User: How does this starting design, a 92-residue minibinder, sit on the probable chemoreceptor glutamine deamidase CheD?

Target: MSQAVNVGISDMKIVNVPNGLISYALGSCVGICIIDKAAKIAGMAHIMLPYNNNSDKSNVFKYADTGIDEMIRQMERLGGLRSRMIAKIAGGAKMFDIKGSSTIGNIGERNVAATKETLQKLKIKLFAEDVGLNYGRTITFDSVTGNLTIKSFGKDLKVI

Starting design: PSKLFLQFKNIMVKLLEKLVELGIITEKTLEKRKEQLEEFPGLNKEEIKYVFKNIMDDIYEFISYQIDAKKLKKLKKEMKKRKKEFKKVIKQ

Computed backbone of the complex, before any changes:
């Protein structure tokens, strides 16, 4: 346990043991936490959209597909191995009901689906999740233990 | 709660109320989000800055894909107003 590095929206951070990672107020966005305990590194990405369909090169971490891929590549450059990596995710809530839409897209649900699809394609084991529903989440990822602590409105702390 | 947290909360409530007025979100959503603002812990100044930015960006990205251009223009105007207000509060 040590200082938690903040991961803002459309951003990614990788830390060494014993530093932690924190992301505040996840709404429809998904926090993706990946750890390689043997390499003593952990990463967190805070994505806001499911897919980089327009090949946006200005910020790959805005999207689940390109953001997860780049985080894993950076972890590999630091000595990580995909076979040892495990992922935990949180977020993807439906925070707002949009009036007047007959086909209201649940961007949170789509972000979760894209995240899971991307992790599967990249062969990263998804070990735990706390996704969906209708409340915000603040998450803290511990690089020593691999625990993801989730603070949610009106709920006791959850560790996954 | 700190004076800064209360000012932050007031800014967020004003934004949410305007979103209801503009027909972008429901009153049920407003009341639920107001409740959630009461549950934020005793955040320091730097943490409030991060929380504000994350919430504002999430609102914009979540809503901008789902409303027409006229409502989007009104949303952008309101968010710019609240960002300016928040900058003043942070610099006190």
């Amino acid at each position: 346990m040590s200082q938690a590095v903040n991961v803002g929206i459309s951003d990614m951070k990788i830390v060494n043991v014993p530093n932690g990672l924190i992301s505040y107020a996840l709404g429809s966005c998904v926090g993706i936490c990946i750890i390689d305990k043997a390499a003593k590194i952990a990463g967190m990405a805070h994505i806001m959209l499911p897919y980089n369909n327009n090949s946006d090169k200005s910020n790959v971490f805005k999207y689940a597909d390109t953001g997860i891929d780049e985080m894993i590549r950076q972890m590999e450059r630091l000595g990580g191995l995909r076979s040892r990596m495990i992922a935990k995710i949180a977020g993807g809530a439906k925070m707002f009901d949009i009036k007047g839409s007959s086909t209201i897209g649940n961007i949170g649900e789509r972000n979760v689906a894209a995240t899971k699809e991307t992790l599967q394609k990249l062969k990263i084991k998804l070990f735990a999740e706390d996704v969906g529903l209708n409340y915000g989440r603040t998450i803290t990822f511990d690089s020593v233990t691999g625990n993801l602590t989730i603070k949610s409105f009106g709920k006791d702390l959850k560790v996954i | 709660p700190s004076k800064l947290f209360l000012q932050f909360k007031n800014i967020m409530v004003k934004l949410l109320e305007k979103l209801v007025e503009l027909g972008i979100i429901t009153e049920k959503t407003l009341e639920k989000r107001k409740e959630q603002l009461e549950e934020f812990p005793g955040l320091n100044k730097e943490e409030i800055k991060y929380v504000f930015k994350n919430i504002m960006d999430d609102i914009y990205e979540f809503i901008s894909y789902q409303i027409d251009a006229k409502k989007l223009k009104k949303l952008k105007k309101e968010m710019k107003k609240r960002k300016k207000e928040f900058k003043k509060v942070i610099k006190q």

Advisor: The structures and outcomes here are all computed predictions, with no binding measurements behind them. The binder mainly presents its second and third helices. Its Ile25, Thr29, Ile59 and Phe62 gather around Phe96, in a target loop. Its Arg33 hydrogen-bonds to the target backbone at Met95 and Asn134, while its Asp58 bonds to target Ser28. Binder Glu47 and Asn54 engage target Tyr24, and binder Gln36 and Glu39 rest against target Phe153.

User: Take that as the reference, replaced whenever a variant does better. Is changing binder glycine 23 to tyrosine predicted to strengthen or weaken binding?

Advisor: It is predicted to weaken it. Gly23 lies in a binder loop, just grazing target Lys99, and the variant cannot be placed reliably. The loop may need a backbone shape that glycine adopts more easily.

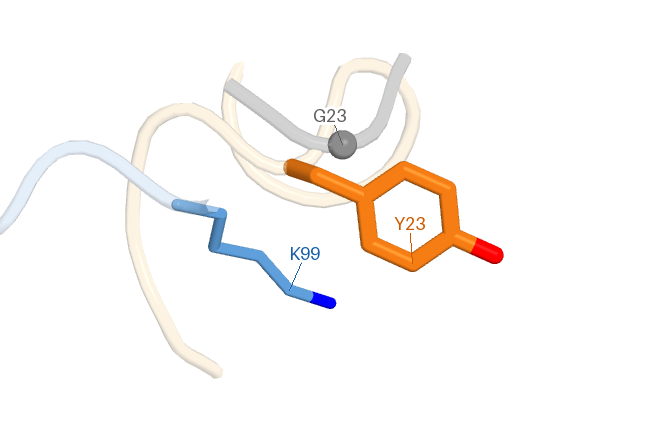
Glycine 23 to tyrosine, overlaid on the reference pose, with the old residue gray, the new one orange and target Lys99 blue. Dashes in these pictures mark polar contacts in a single prediction; only those that persist from model to model count as bonds in the text.

User: Estimate whether glutamate 47 to tyrosine improves, impairs or maintains binding.

Advisor: It likely impairs predicted binding. Glu47, in the binder's third helix, touches and hydrogen-bonds to target Tyr24. The variant has no dependable pose, perhaps because a bulky ring cannot reproduce that pairing.

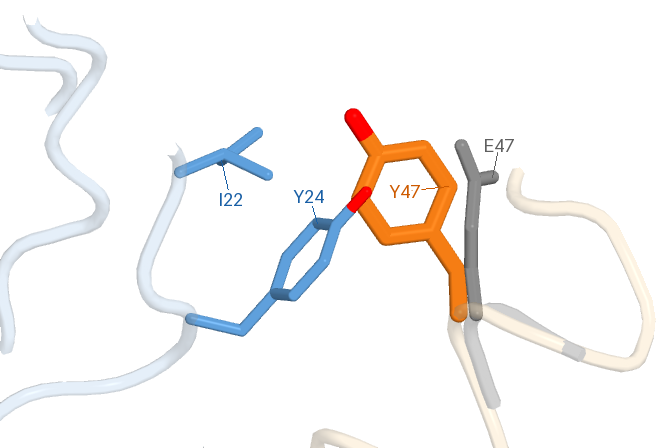
Glutamate 47 to tyrosine, overlaid on the reference pose near target Ile22 and Tyr24.

User: Is binding worse or better with glutamine 36 to lysine?

Advisor: Worse, in the prediction. Gln36, in the binder's second helix, lies against target Tyr135 and Phe153. With lysine the binder's placement becomes uncertain, so a poor fit for positive charge is only a guess.

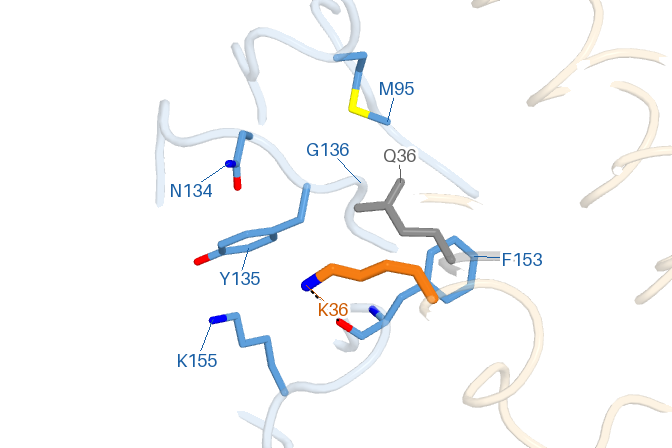
Glutamine 36 to lysine, near target Met95, Tyr135, Phe153 and Lys155.

User: Which direction does affinity move with threonine 29 to serine?

Advisor: Predicted affinity moves upward, and this variant becomes the reference. Serine keeps this second-helix position's contact with target Phe96 and adds a hydrogen bond to the backbone of target Asp97. Binder Leu16 also reaches that phenylalanine. Losing threonine's methyl group may let the target loop settle closer.

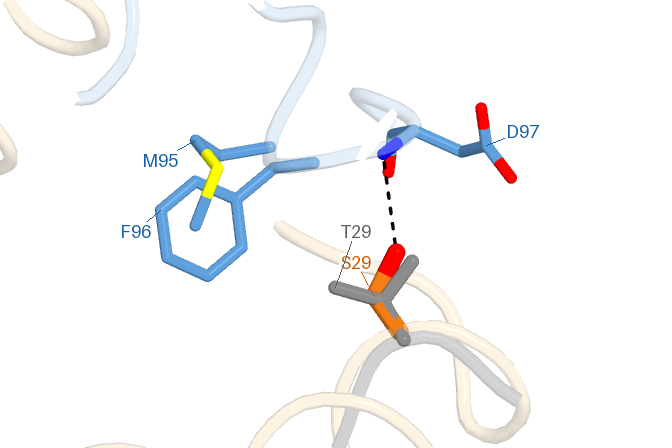
Threonine 29 to serine, beside target Met95, Phe96 and Asp97.

User: Would you expect glutamine 36 to tryptophan, together with glutamate 61 to alanine, to loosen the binder's hold?

Advisor: No, the modelled hold tightens, and both changes enter the reference. Binder position 36 trades target Tyr135 and Phe153 for Ala25, Met95 and Gly136, a patch that plausibly suits a broad, largely nonpolar ring. Binder Glu35 and Glu38 now meet target Phe153, and binder Glu39 bonds to target Thr138. In the binder's third helix, Ala61 still touches target Met48 but gives up a salt bridge to target Lys62. Neither change can be credited alone.

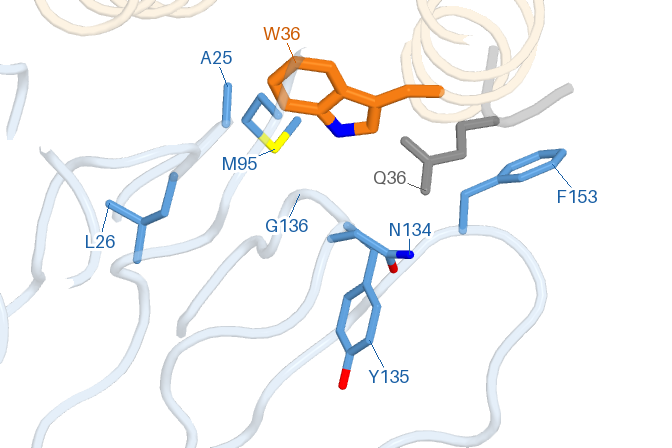
Glutamine 36 to tryptophan, among target Ala25, Met95, Tyr135, Gly136 and Phe153.

User: Is serine 29 to arginine plus phenylalanine 62 to isoleucine predicted to strengthen or weaken binding?

Advisor: The pair is predicted to weaken it. Binder Arg29 forms a salt bridge with target Asp97 but loses serine's backbone bond there and its contact with target Phe96. In the binder's third helix, Ile62 keeps target Phe96 and Ile107 and gains Ser28, but lets go of Lys94, Ile98 and Asn106. Either loss could outweigh the new charge pair.

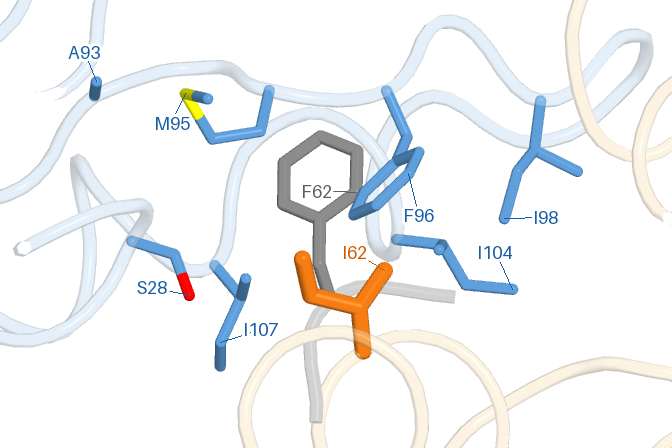
Phenylalanine 62 to isoleucine, near target Ser28, Phe96, Ile98 and Ile107.

User: What is your estimate for isoleucine 25 to methionine?

Advisor: It is expected to impair binding. Both side chains reach target Phe96 from a binder loop, but the surroundings shift: binder Leu19 replaces Leu16 against that ring, and binder Ile24 switches its backbone bond from target Lys99 to Asp97. Branched isoleucine may hold the two loops in better register.

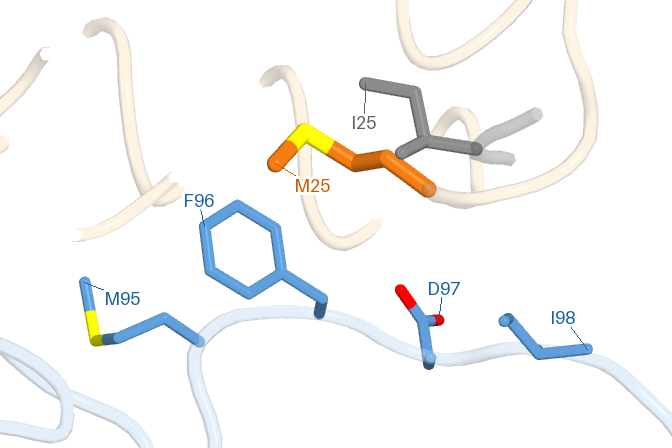
Isoleucine 25 to methionine, beside target Met95 through Ile98.

User: Is binding worse or better with glutamate 35 to lysine and tyrosine 50 to phenylalanine?

Advisor: Far worse, as modelled. In the binder's second helix, positions 35 and 38 lose target Phe153, and binder Glu39 loses its bond to target Thr138. Phe50, in the binder's third helix, keeps target Asn6 and adds Tyr24, which binder Leu43 leaves. The charge reversal may unsettle the second helix, though the two changes cannot be separated.

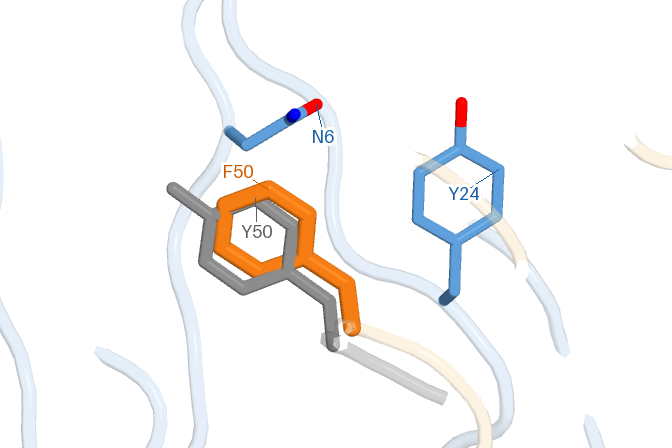
Tyrosine 50 to phenylalanine, near target Asn6 and Tyr24.

User: Which way does affinity move with leucine 43 to glutamate?

Advisor: Downward, by prediction. Leu43, in a binder loop, leans on target Tyr24, whereas glutamate finds no lasting partner. Despite new contacts elsewhere, binder Glu47 and Glu39 lose their bonds to target Tyr24 and Thr138. A nonpolar side chain seems to support this edge better.

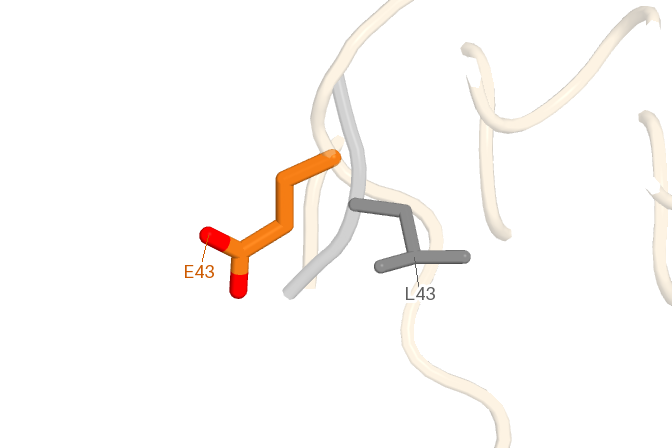
Leucine 43 to glutamate, with the reference binder overlaid on the new pose and no target residue close enough to draw.

User: Would tyrosine 65 to phenylalanine loosen the hold?

Advisor: No, the predicted hold is about the same, so the reference keeps tyrosine. Either ring only skims target Leu49 from the binder's third helix, suggesting that the hydroxyl contributes little.

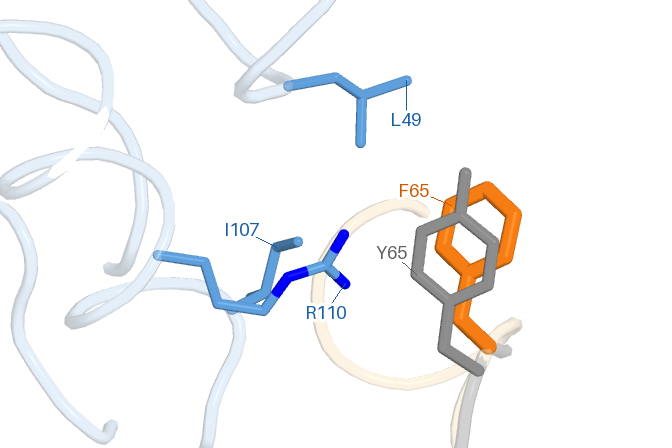
Tyrosine 65 to phenylalanine, near target Leu49, Ile107 and Arg110.

User: Does glutamate 47 to glutamine strengthen or weaken predicted binding?

Advisor: It is predicted to strengthen it, giving a new reference. Glutamine preserves both the packing and the hydrogen bond with target Tyr24, and binder Phe62 gains contact with target Ser28. The site may prefer a neutral polar group with the same reach.

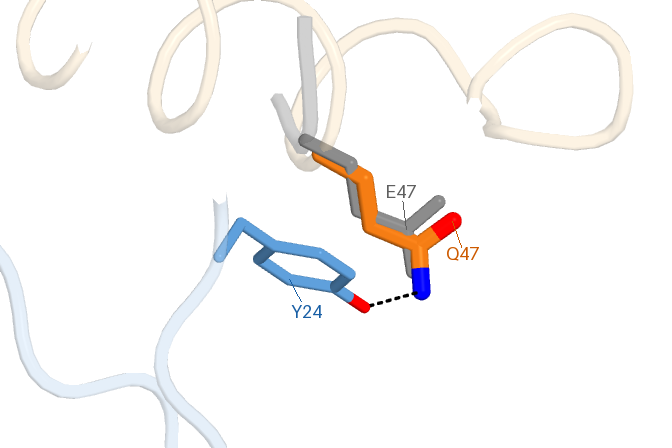
Glutamate 47 to glutamine, beside target Tyr24.

User: Estimate the effect of lysine 32 to glutamate.

Advisor: It likely maintains predicted binding, and the reference stands. Lys32, in the binder's second helix, only brushes target Asn134, and glutamate makes no consistent contact, so charge here appears to matter little.

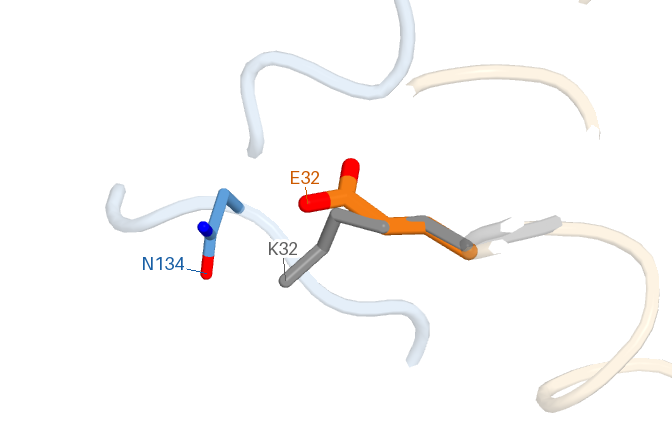
Lysine 32 to glutamate, near target Asn134.

User: Is binding worse or better with glutamine 47 to leucine and lysine 53 to proline?

Advisor: It is predicted to be far worse. Binder Leu47 touches target Tyr24 but cannot supply glutamine's hydrogen bond, and binder Pro53 loses lysine's contact with target Ile9. Binder Asn54 also loses its bond to the backbone of target Tyr24. Proline may distort the middle of the third helix, although either change could contribute.

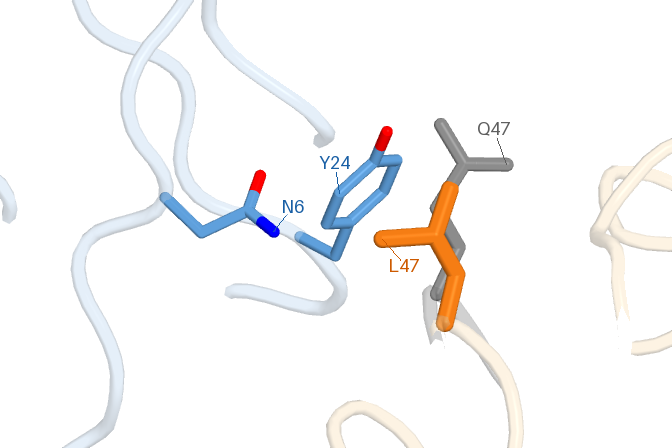
Glutamine 47 to leucine, near target Asn6 and Tyr24.

User: Where does affinity go with phenylalanine 62 to arginine?

Advisor: Computed affinity goes down. Binder Phe62 nestles among target Ser28, Lys94, Phe96, Ile98, Asn106 and Ile107, while arginine only grazes Ser28 and Ile107. Binder Asp58 also loses a bond to the backbone of target Cys29. This largely nonpolar site probably suits a ring better than a flexible, charged chain.

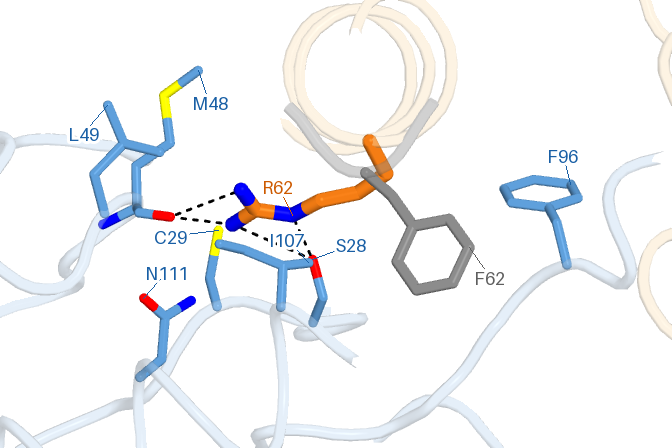
Phenylalanine 62 to arginine, near target Ser28, Cys29, Phe96 and Ile107.

User: Would you expect aspartate 57 to glutamate to loosen the hold?

Advisor: No, the expected hold is essentially unchanged, and aspartate stays. Both acids rest on target Ile9 from the third helix. The extra length brings no evident benefit, and binder Ala61 and Phe62 slip off target Met48 and Ser28 without a clear cost.

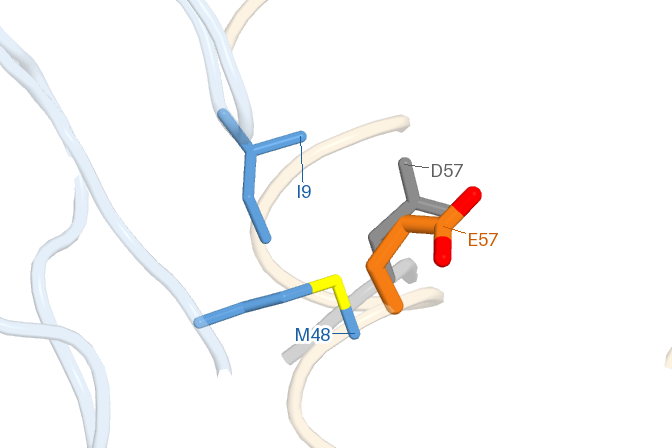
Aspartate 57 to glutamate, near target Ile9 and Met48.

User: Is isoleucine 59 to methionine predicted to strengthen or weaken binding?

Advisor: It is predicted to strengthen it, and Met59 joins the reference. Both residues meet target Phe96 from the third helix, so the contacts do not explain the gain. Flexible methionine may simply fit the ring more closely here.

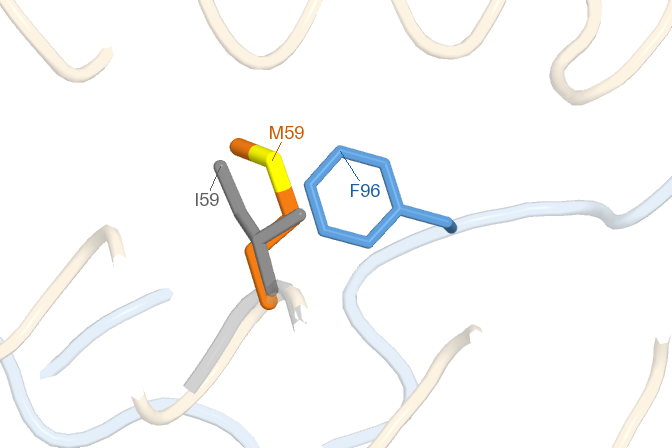
Isoleucine 59 to methionine, beside target Phe96.

User: Estimate whether tyrosine 50 to asparagine with tyrosine 65 to proline improves, impairs or maintains binding.

Advisor: The pair likely improves predicted binding and is carried forward. Binder Tyr50 lies against target Asn6 and Gly8, whereas asparagine scarcely reaches Asn6. Binder Pro65 loses tyrosine's faint touch on target Leu49. Both third-helix positions shed contacts, which leaves the gain unexplained and attributable to neither alone.

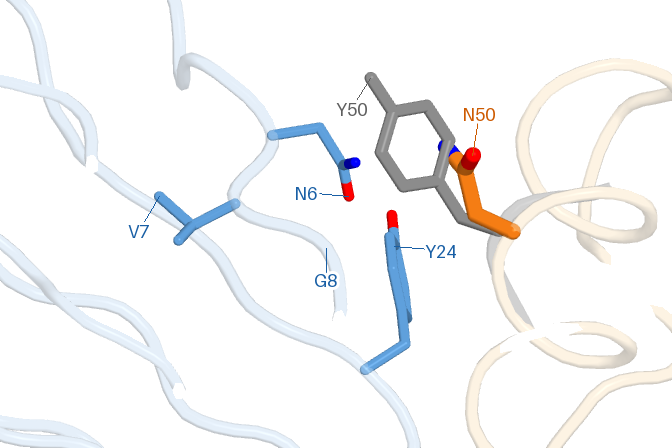
Tyrosine 50 to asparagine, near target Asn6, Val7, Gly8 and Tyr24.

User: Which design is best overall, and what does this target want from a binder?

Advisor: That last variant is best, with predicted binding far better than the start's. It carries Ser29, Trp36, Gln47, Asn50, Met59, Ala61 and Pro65.

Best design: PSKLFLQFKNIMVKLLEKLVELGIITEKSLEKRKEWLEEFPGLNKEQIKNVFKNIMDDMYAFISPQIDAKKLKKLKKEMKKRKKEFKKVIKQ

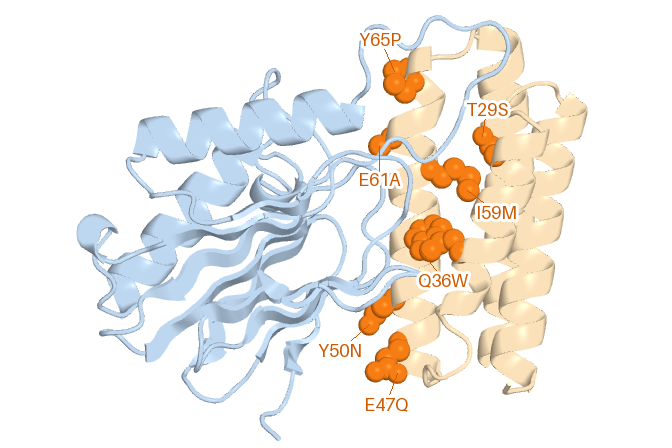
The whole complex, with the target pale blue, the binder pale orange and side chains that differ from the start as orange spheres.

The predictions favor a nonpolar cradle for target Phe96, built from binder Leu16, Ile25, Met59, Ile63 and aromatic Phe62, with small Ser29 bonding to the adjacent target backbone. They also favor binder Trp36 against target Ala25 and Met95, at least when paired with binder Ala61. At target Tyr24, they prefer the binder's nonpolar Leu43 and neutral, hydrogen-bonding Gln47. Binder Arg33, Asn54 and Asp58 supply polar links to the target backbone, though no variant tests them.

The predictions argue against tyrosine at binder positions 23 and 47, methionine at 25, lysine at 36, glutamate at 43 and arginine at 62. Lysine at 35 and proline at 53 are suspect only from paired changes, and proline is tolerated at 65. Binder positions 32 and 57 accept the swaps tried, while those around target Phe96 and Tyr24 appear to need a close match in shape and polarity.